Designing a minibinder for a SelB C-terminal domain

The surface covered by this minibinder is mostly helical, with an adjoining loop, and mixes leucine, isoleucine and tryptophan side chains with several arginines. It belongs to a SelB C-terminal domain-containing protein from Desulfovibrionaceae. All structures and binding outcomes here are computed predictions, not measurements.

Target sequence: LNLLASRAEALCWDKESRFWISQVAFAQLLAACLARAAELHRKDPLKPAFSRNALWAGWGRNLPPRLIQRVLDAALKQGRLVVEGEGLRLPEHKITLAADQAGLRQKLLQAHQRAGLAPPNVRDVLEELGVSAKEAAPVLRLLCEEGALVRVKDGLYYDGGTLGGILEQVRLWFADHENLDVGGLKEMLGLSRKYLIALLEYMDNTRITVRVGDQRRYRGH

Starting binder, 66 residues in three helices: NSNYENYSFEEILAMAMKLFRELVKRGMSGEEILAELRRFFDEYGVSALDQIQLLALIAFYLEQEQ

A model of the two together, with the target as the first chain:
Amino acid sequence: LNLLASRAEALCWDKESRFWISQVAFAQLLAACLARAAELHRKDPLKPAFSRNALWAGWGRNLPPRLIQRVLDAALKQGRLVVEGEGLRLPEHKITLAADQAGLRQKLLQAHQRAGLAPPNVRDVLEELGVSAKEAAPVLRLLCEEGALVRVKDGLYYDGGTLGGILEQVRLWFADHENLDVGGLKEMLGLSRKYLIALLEYMDNTRITVRVGDQRRYRGH
Amino acid sequence: NSNYENYSFEEILAMAMKLFRELVKRGMSGEEILAELRRFFDEYGVSALDQIQLLALIAFYLEQEQ
Repeated sequence: LNLLASRAEALCWDKESRFWISQVAFAQLLAACLARAAELHRKDPLKPAFSRNALWAGWGRNLPPRLIQRVLDAALKQGRLVVEGEGLRLPEHKITLAADQAGLRQKLLQAHQRAGLAPPNVRDVLEELGVSAKEAAPVLRLLCEEGALVRVKDGLYYDGGTLGGILEQVRLWFADHENLDVGGLKEMLGLSRKYLIALLEYMDNTRITVRVGDQRRYRGH
Repeated sequence: NSNYENYSFEEILAMAMKLFRELVKRGMSGEEILAELRRFFDEYGVSALDQIQLLALIAFYLEQEQ
């Protein structure tokens, strides 16, 4: 009985040690995985999700695929990661992403709407807001894809409604005129030459007009 | 990797697995074994992140031995 109890205790101790180490090891690996997920969101806060490959890139190179899958399955089962389309995210990221987008989006739109026909360079707007160009780029991209802002030139964005009004005035001007030059556009809008040239070049580049010497002809759509 | 002056990641893993088995034979607790493994990793200059990976690999491979 004593010898059997000693053998049973030794076998039990070995299993307990392996189990305990396995629990600690797995908990630490899961924690590292979630810290990486948080880092990915910090680096790209307006991106809704990251790929599985991005989650494990570099630091997971020594881990077998079955161990990686076990960690991922546990994170998903615990609700500490969620599936978003083809990717993954932290559950709280969706809420944080929406708040960040709404705040910065609203401020960017407001600044350009307020400026009307003569918007500032976007760099100056971002400096005033305390936001880097890198942080703002995805929001600016979304605003342009939506048509809420329009990039006329590097650093120069118009409120979509304001630019739409400008282009309508140009369309009406061509109803009674064959050509448009800088002087005509200045009479129409009352802007400084830097804006007039930028708008003329924008209309050329988007095929609203075609340049003929110092004049433009209407091309339309 | 970059924290191992004279040994590869795989060599450190093999040495650590051997150490683990020896400590179990001595009847050490899981907590004591973890402390000894951490001391071993620190001695070989293994980074904190690599220690997490090594411990997880030890547990994974030992589980497969059954």

Each round alters the incumbent, the best design so far, and is compared with it. Substitutions are always in the binder.

1. What follows from E31->Q and L34->I in helix 2, with L55->K and F60->L in helix 3? The variant ranks far lower and is dropped. The originals touch the target's W20, I21, V24, A25, P64, R66 and L67. Now the binder sits elsewhere: Q31 meets target R42, I34 and K55 lie around E92 and I95, and L60 has no lasting partner. No single substitution can be blamed.

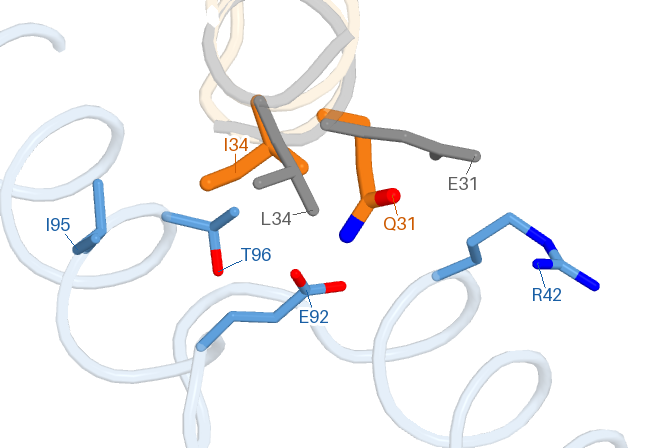
L34->I and E31->Q near target R42, E92, I95 and T96, with the old binder laid onto the new pose (old side chains gray, new ones orange, target residues blue). The close-ups each come from a single predicted structure, whose polar contacts are dashed; the discussion ignores those that don't recur across predictions.

2. How does A56->L in helix 3 fare? It is predicted to diminish binding sharply, so the starting design stays. Alanine rests against the target's L29, whereas the leucine variant has no reliable placement. There is probably too little room for a larger side chain.

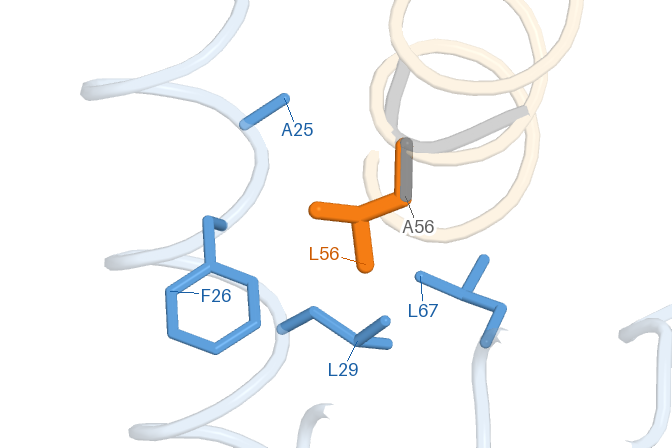
A56->L laid onto the earlier pose, beside target A25, F26, L29 and L67.

3. What about M28->A in the loop after helix 1, with L49->S, L55->Q and L62->D in helix 3? This design ranks higher and becomes the incumbent. Residue 28's backbone hydrogen bond moves from target W13 to S17. S49 gives up leucine's contact with W59, and Q55 only grazes A25 and Q28. D62 still lies against R18, trading a backbone hydrogen bond for a salt bridge. Elsewhere, binder I33 gains target I21 and binder Q66 gains R18, while binder F20 and E65 lose R18. The new charge pair may help, but its share cannot be separated.

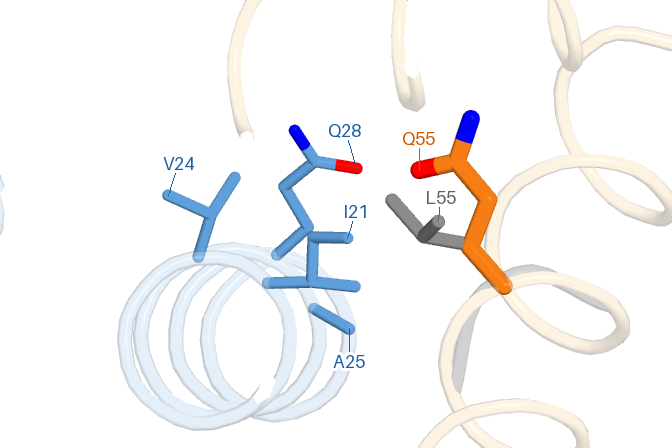
L55->Q beside target I21, V24, A25 and Q28.

4. Does I33->S in helix 2 change the prediction? Yes, the variant is expected to be a weaker binder, and I33 is kept. Isoleucine nestles against the target's I21, which the short, polar serine hardly reaches. Lost hydrophobic contact is the likely cost.

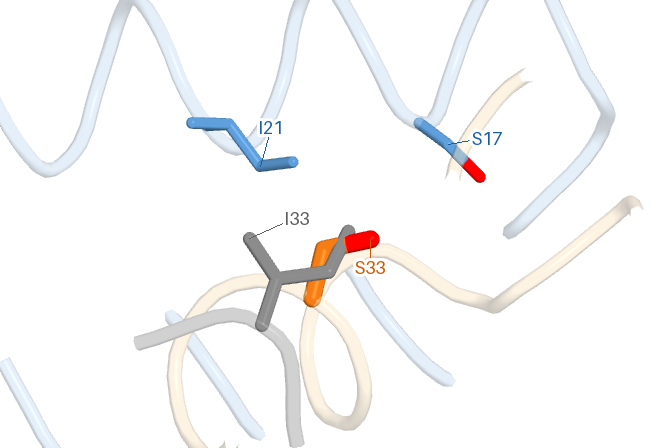
I33->S near target S17 and I21.

5. Where does E31->S in helix 2 rank? About level with the incumbent, which stays. Serine touches the target's W20 as glutamate does, suggesting that this contact needs neither a long side chain nor a charge.

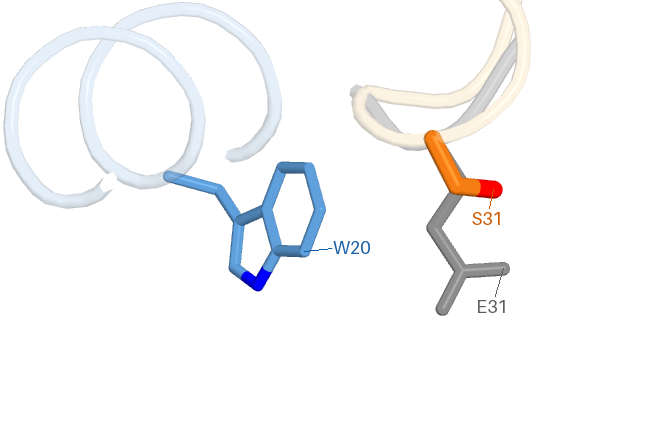
E31->S beside target W20.

6. What does L57->K in helix 3 do? The design ranks far lower and is discarded. Leucine lies against the target's L63 and P64; lysine holds no consistent contact, and the binder adopts another pose. A charged group is probably a poor match for this nonpolar patch.

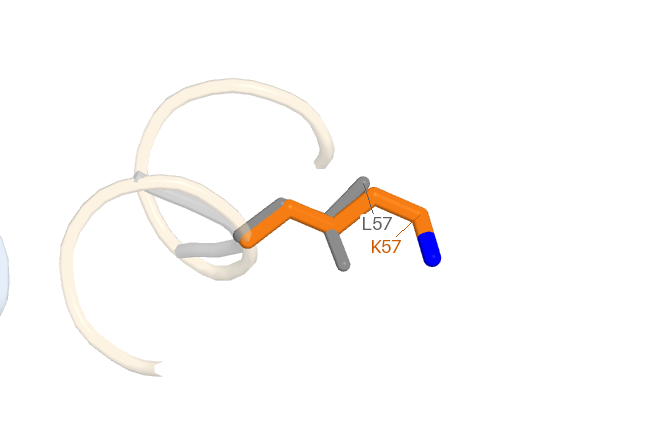
L57->K, with the old binder laid onto the new pose and no target residue close enough to draw.

7. How does S29->N, in the loop before helix 2, compare? Predicted binding is essentially unchanged, and S29 remains. Serine brushes the target's S17, while asparagine settles against W13. The new contact brings no evident gain.

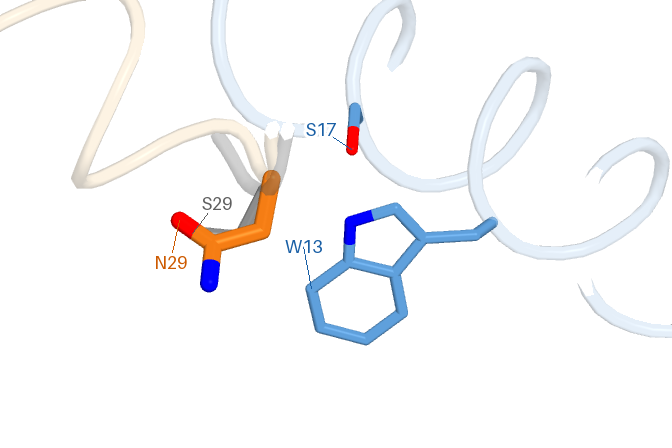
S29->N near target W13 and S17.

8. What comes of F9->Y and V24->A in helix 1, D62->S in helix 3 and Q66->E at the tail? Together they are predicted to diminish binding greatly, and none is kept. Y9 preserves the contact with target N62, but A24 loosens the one with D14. At target R18, S62 offers a backbone hydrogen bond in place of the salt bridge, and E66 scarcely makes contact. A poorer hold on R18 is one possible cause among several.

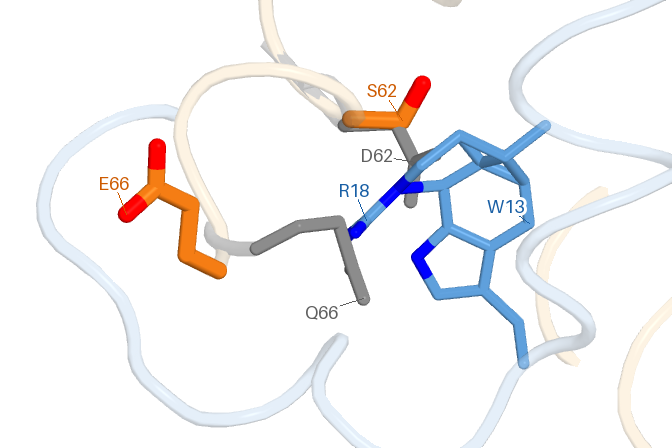
D62->S and Q66->E near target W13 and R18, with the old binder laid onto the new pose.

9. What is the effect of E63->P in helix 3? A much weaker binder is expected, so the incumbent stands. Glutamate forms a salt bridge with the target's R70, and with proline no convincing pose emerges. Proline removes the charge and also lacks the backbone NH that helices rely on; either could matter.

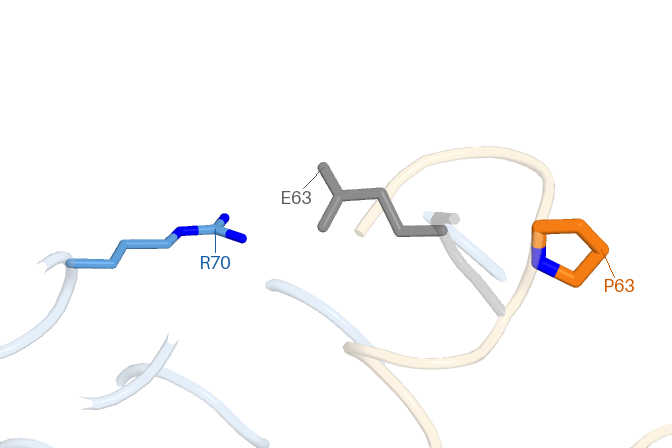
E63->P laid onto the earlier pose, near target R70.

10. How do A28->Y in the loop, A35->R in helix 2, and F60->Y and D62->L in helix 3 fare together? They rank far lower and are set aside. Y28 loses the backbone hydrogen bond to target S17 and only skims C12 and W13. Residue 35 has no regular partner in either form. Y60 keeps target P64 and L67 but loses R66, and L62 touches R18 without pairing with its charge. These losses may add up.

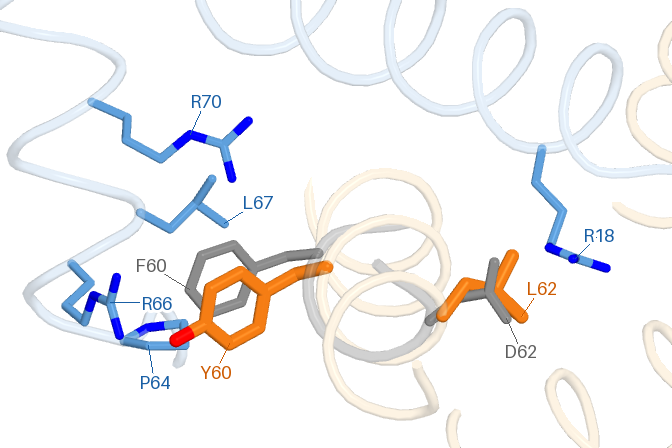
F60->Y and D62->L among target R18, P64, R66, L67 and R70.

11. What happens with Q53->L in helix 3? It is predicted to boost binding, and the variant becomes the incumbent. Glutamine lies against the target's W59 and L63 and hydrogen-bonds to the W59 backbone. Leucine keeps both neighbors without that bond. It probably suits their hydrophobic side chains better and avoids the cost of taking an amide out of water.

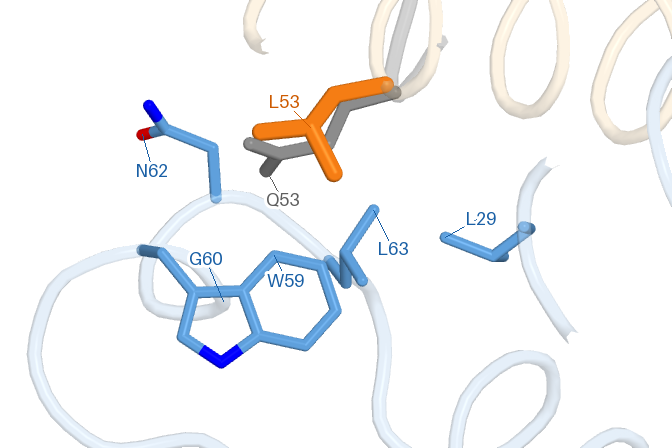
Q53->L among target L29, W59, G60, N62 and L63.

12. How does G30->R, at the start of helix 2, rank? Far lower, so glycine stays. G30 lightly touches the target's S17, W20 and I21, and the arginine variant cannot be placed with confidence. Having no side chain probably lets this helix approach closely, which arginine would obstruct.

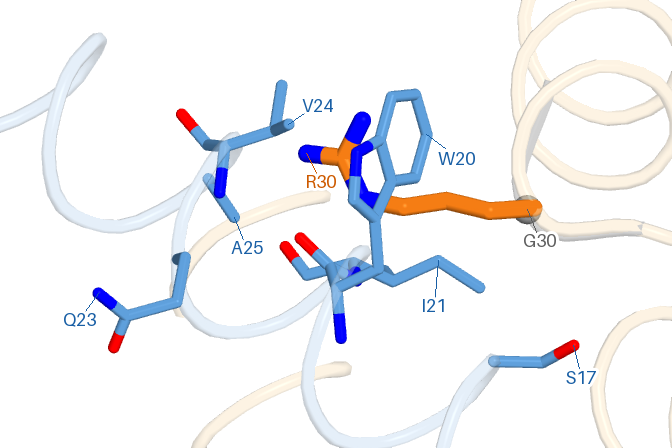
G30->R laid onto the earlier pose, near target S17, W20, I21 and V24.

13. What is predicted for F9->H in helix 1? The variant is expected to be a far weaker binder and is rejected. Phenylalanine leans on the target's N62, while histidine yields no dependable pose. That modest contact hardly explains so large a drop; the more polar ring might also unsettle the binder's own packing.

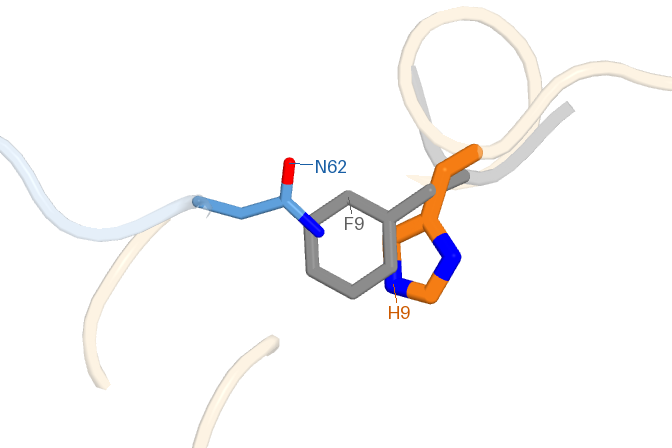
F9->H laid onto the earlier pose, beside target N62.

14. What results from S29->D in the loop, with L53->T, F60->E and D62->I in helix 3? The design ranks lower, and the incumbent holds. The pose changes: D29 passes from the edge of target S17 to D100, and E60 just reaches K94, leaving the P64, R66, L67 and R70 site that phenylalanine covers. T53 leaves W59 and L63, and I62 leaves R18. Stripping hydrophobic bulk and an ion pair together plausibly dislodges helix 3.

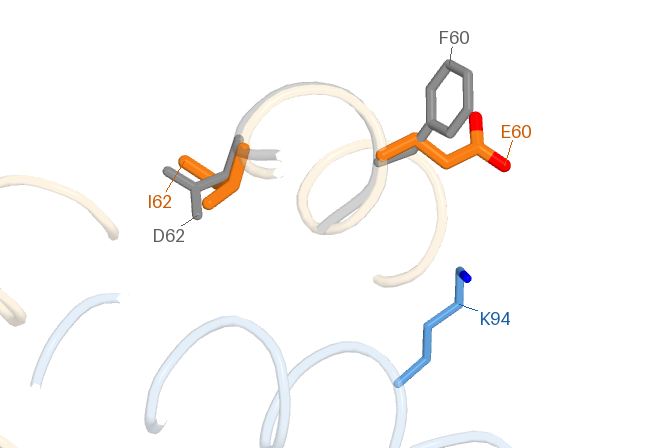
F60->E and D62->I near target K94, with the old binder laid onto the new pose.

15. Where do F9->T in helix 1, E31->L and I33->T in helix 2, and E63->G in helix 3 leave the design? It ranks far lower and is not retained. In an altered pose, L31 and T33 meet target R42 and A99 instead of W20 and I21, while T9 and G63 lose N62 and R70. Rounds 4, 9 and 13 suggest that three of these positions are sensitive, though those rounds use different replacements.

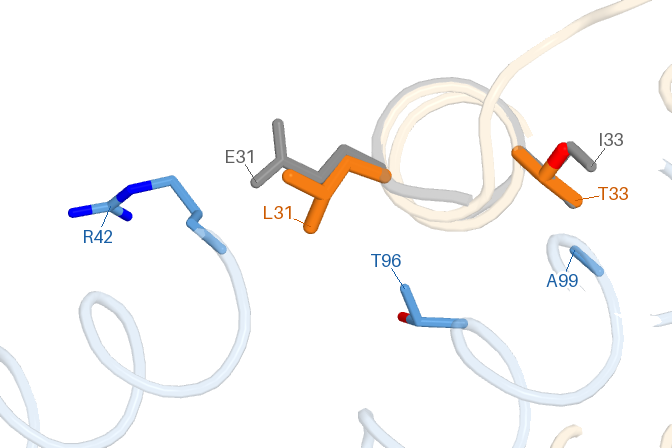
I33->T and E31->L near target R42, T96 and A99, with the old binder laid onto the new pose.

16. What about G30->R and L34->E in helix 2, with A56->E and Y61->F in helix 3? Predicted binding is greatly diminished, and the incumbent remains. No trustworthy pose is found. In the incumbent, L34 contacts target W20, I21 and V24, A56 contacts L29, and Y61 grazes P64. Glutamates seem ill suited to those nonpolar sites, but G30->R alone already ranks far lower, so the other effects are unknown.

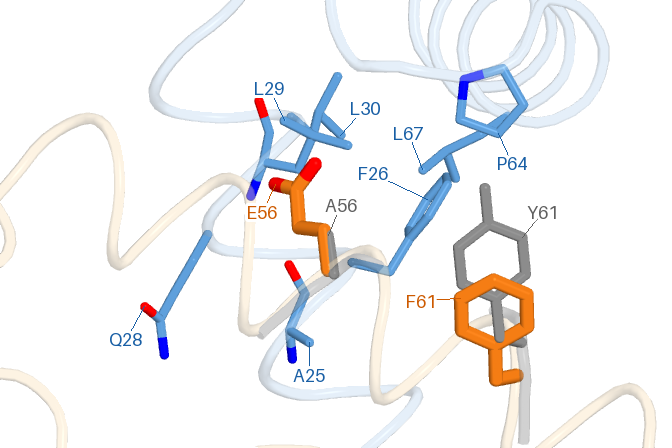
A56->E and Y61->F laid onto the earlier pose, near target A25, L29, P64 and L67.

The best design overall comes from round 11 and carries M28->A, L49->S, Q53->L, L55->Q and L62->D. It ranks higher than the start, and its interface is predicted with confidence.

Final sequence: NSNYENYSFEEILAMAMKLFRELVKRGASGEEILAELRRFFDEYGVSASDQILLQALIAFYDEQEQ

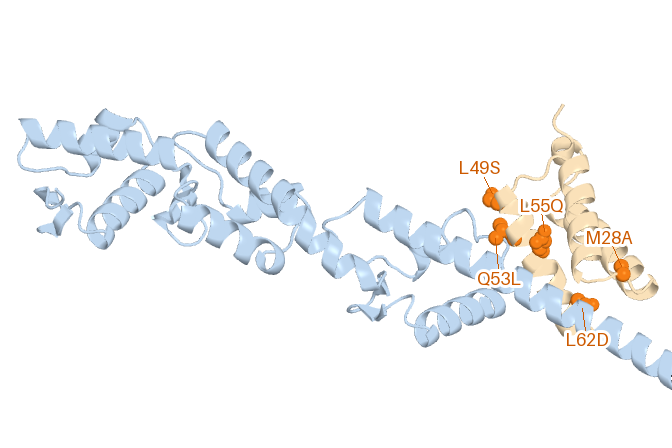
The final complex, with the target pale blue, the binder pale orange and side chains that differ from the start as orange spheres.

For this target, the predictions favor a hydrophobic center: binder I33 against target I21, L53 against W59 and L63, and L57 against L63 and P64. They also favor phenylalanine at binder position 9, by target N62, and very small residues at 30 and 56. Binder L34 on target W20, I21 and V24, and binder F60 on P64 and L67, extend the nonpolar surface, though neither is changed alone.

Around that center, the preferred design pairs acids with arginines, binder D62 with target R18 and binder E63 with target R70, although the value of each charge is not isolated. Binder positions 29 and 31 tolerate the polar alternatives tried singly. The predictions argue against bulk at 30 or 56, a small polar residue at 33, lysine at 57, histidine at 9 and proline at 63.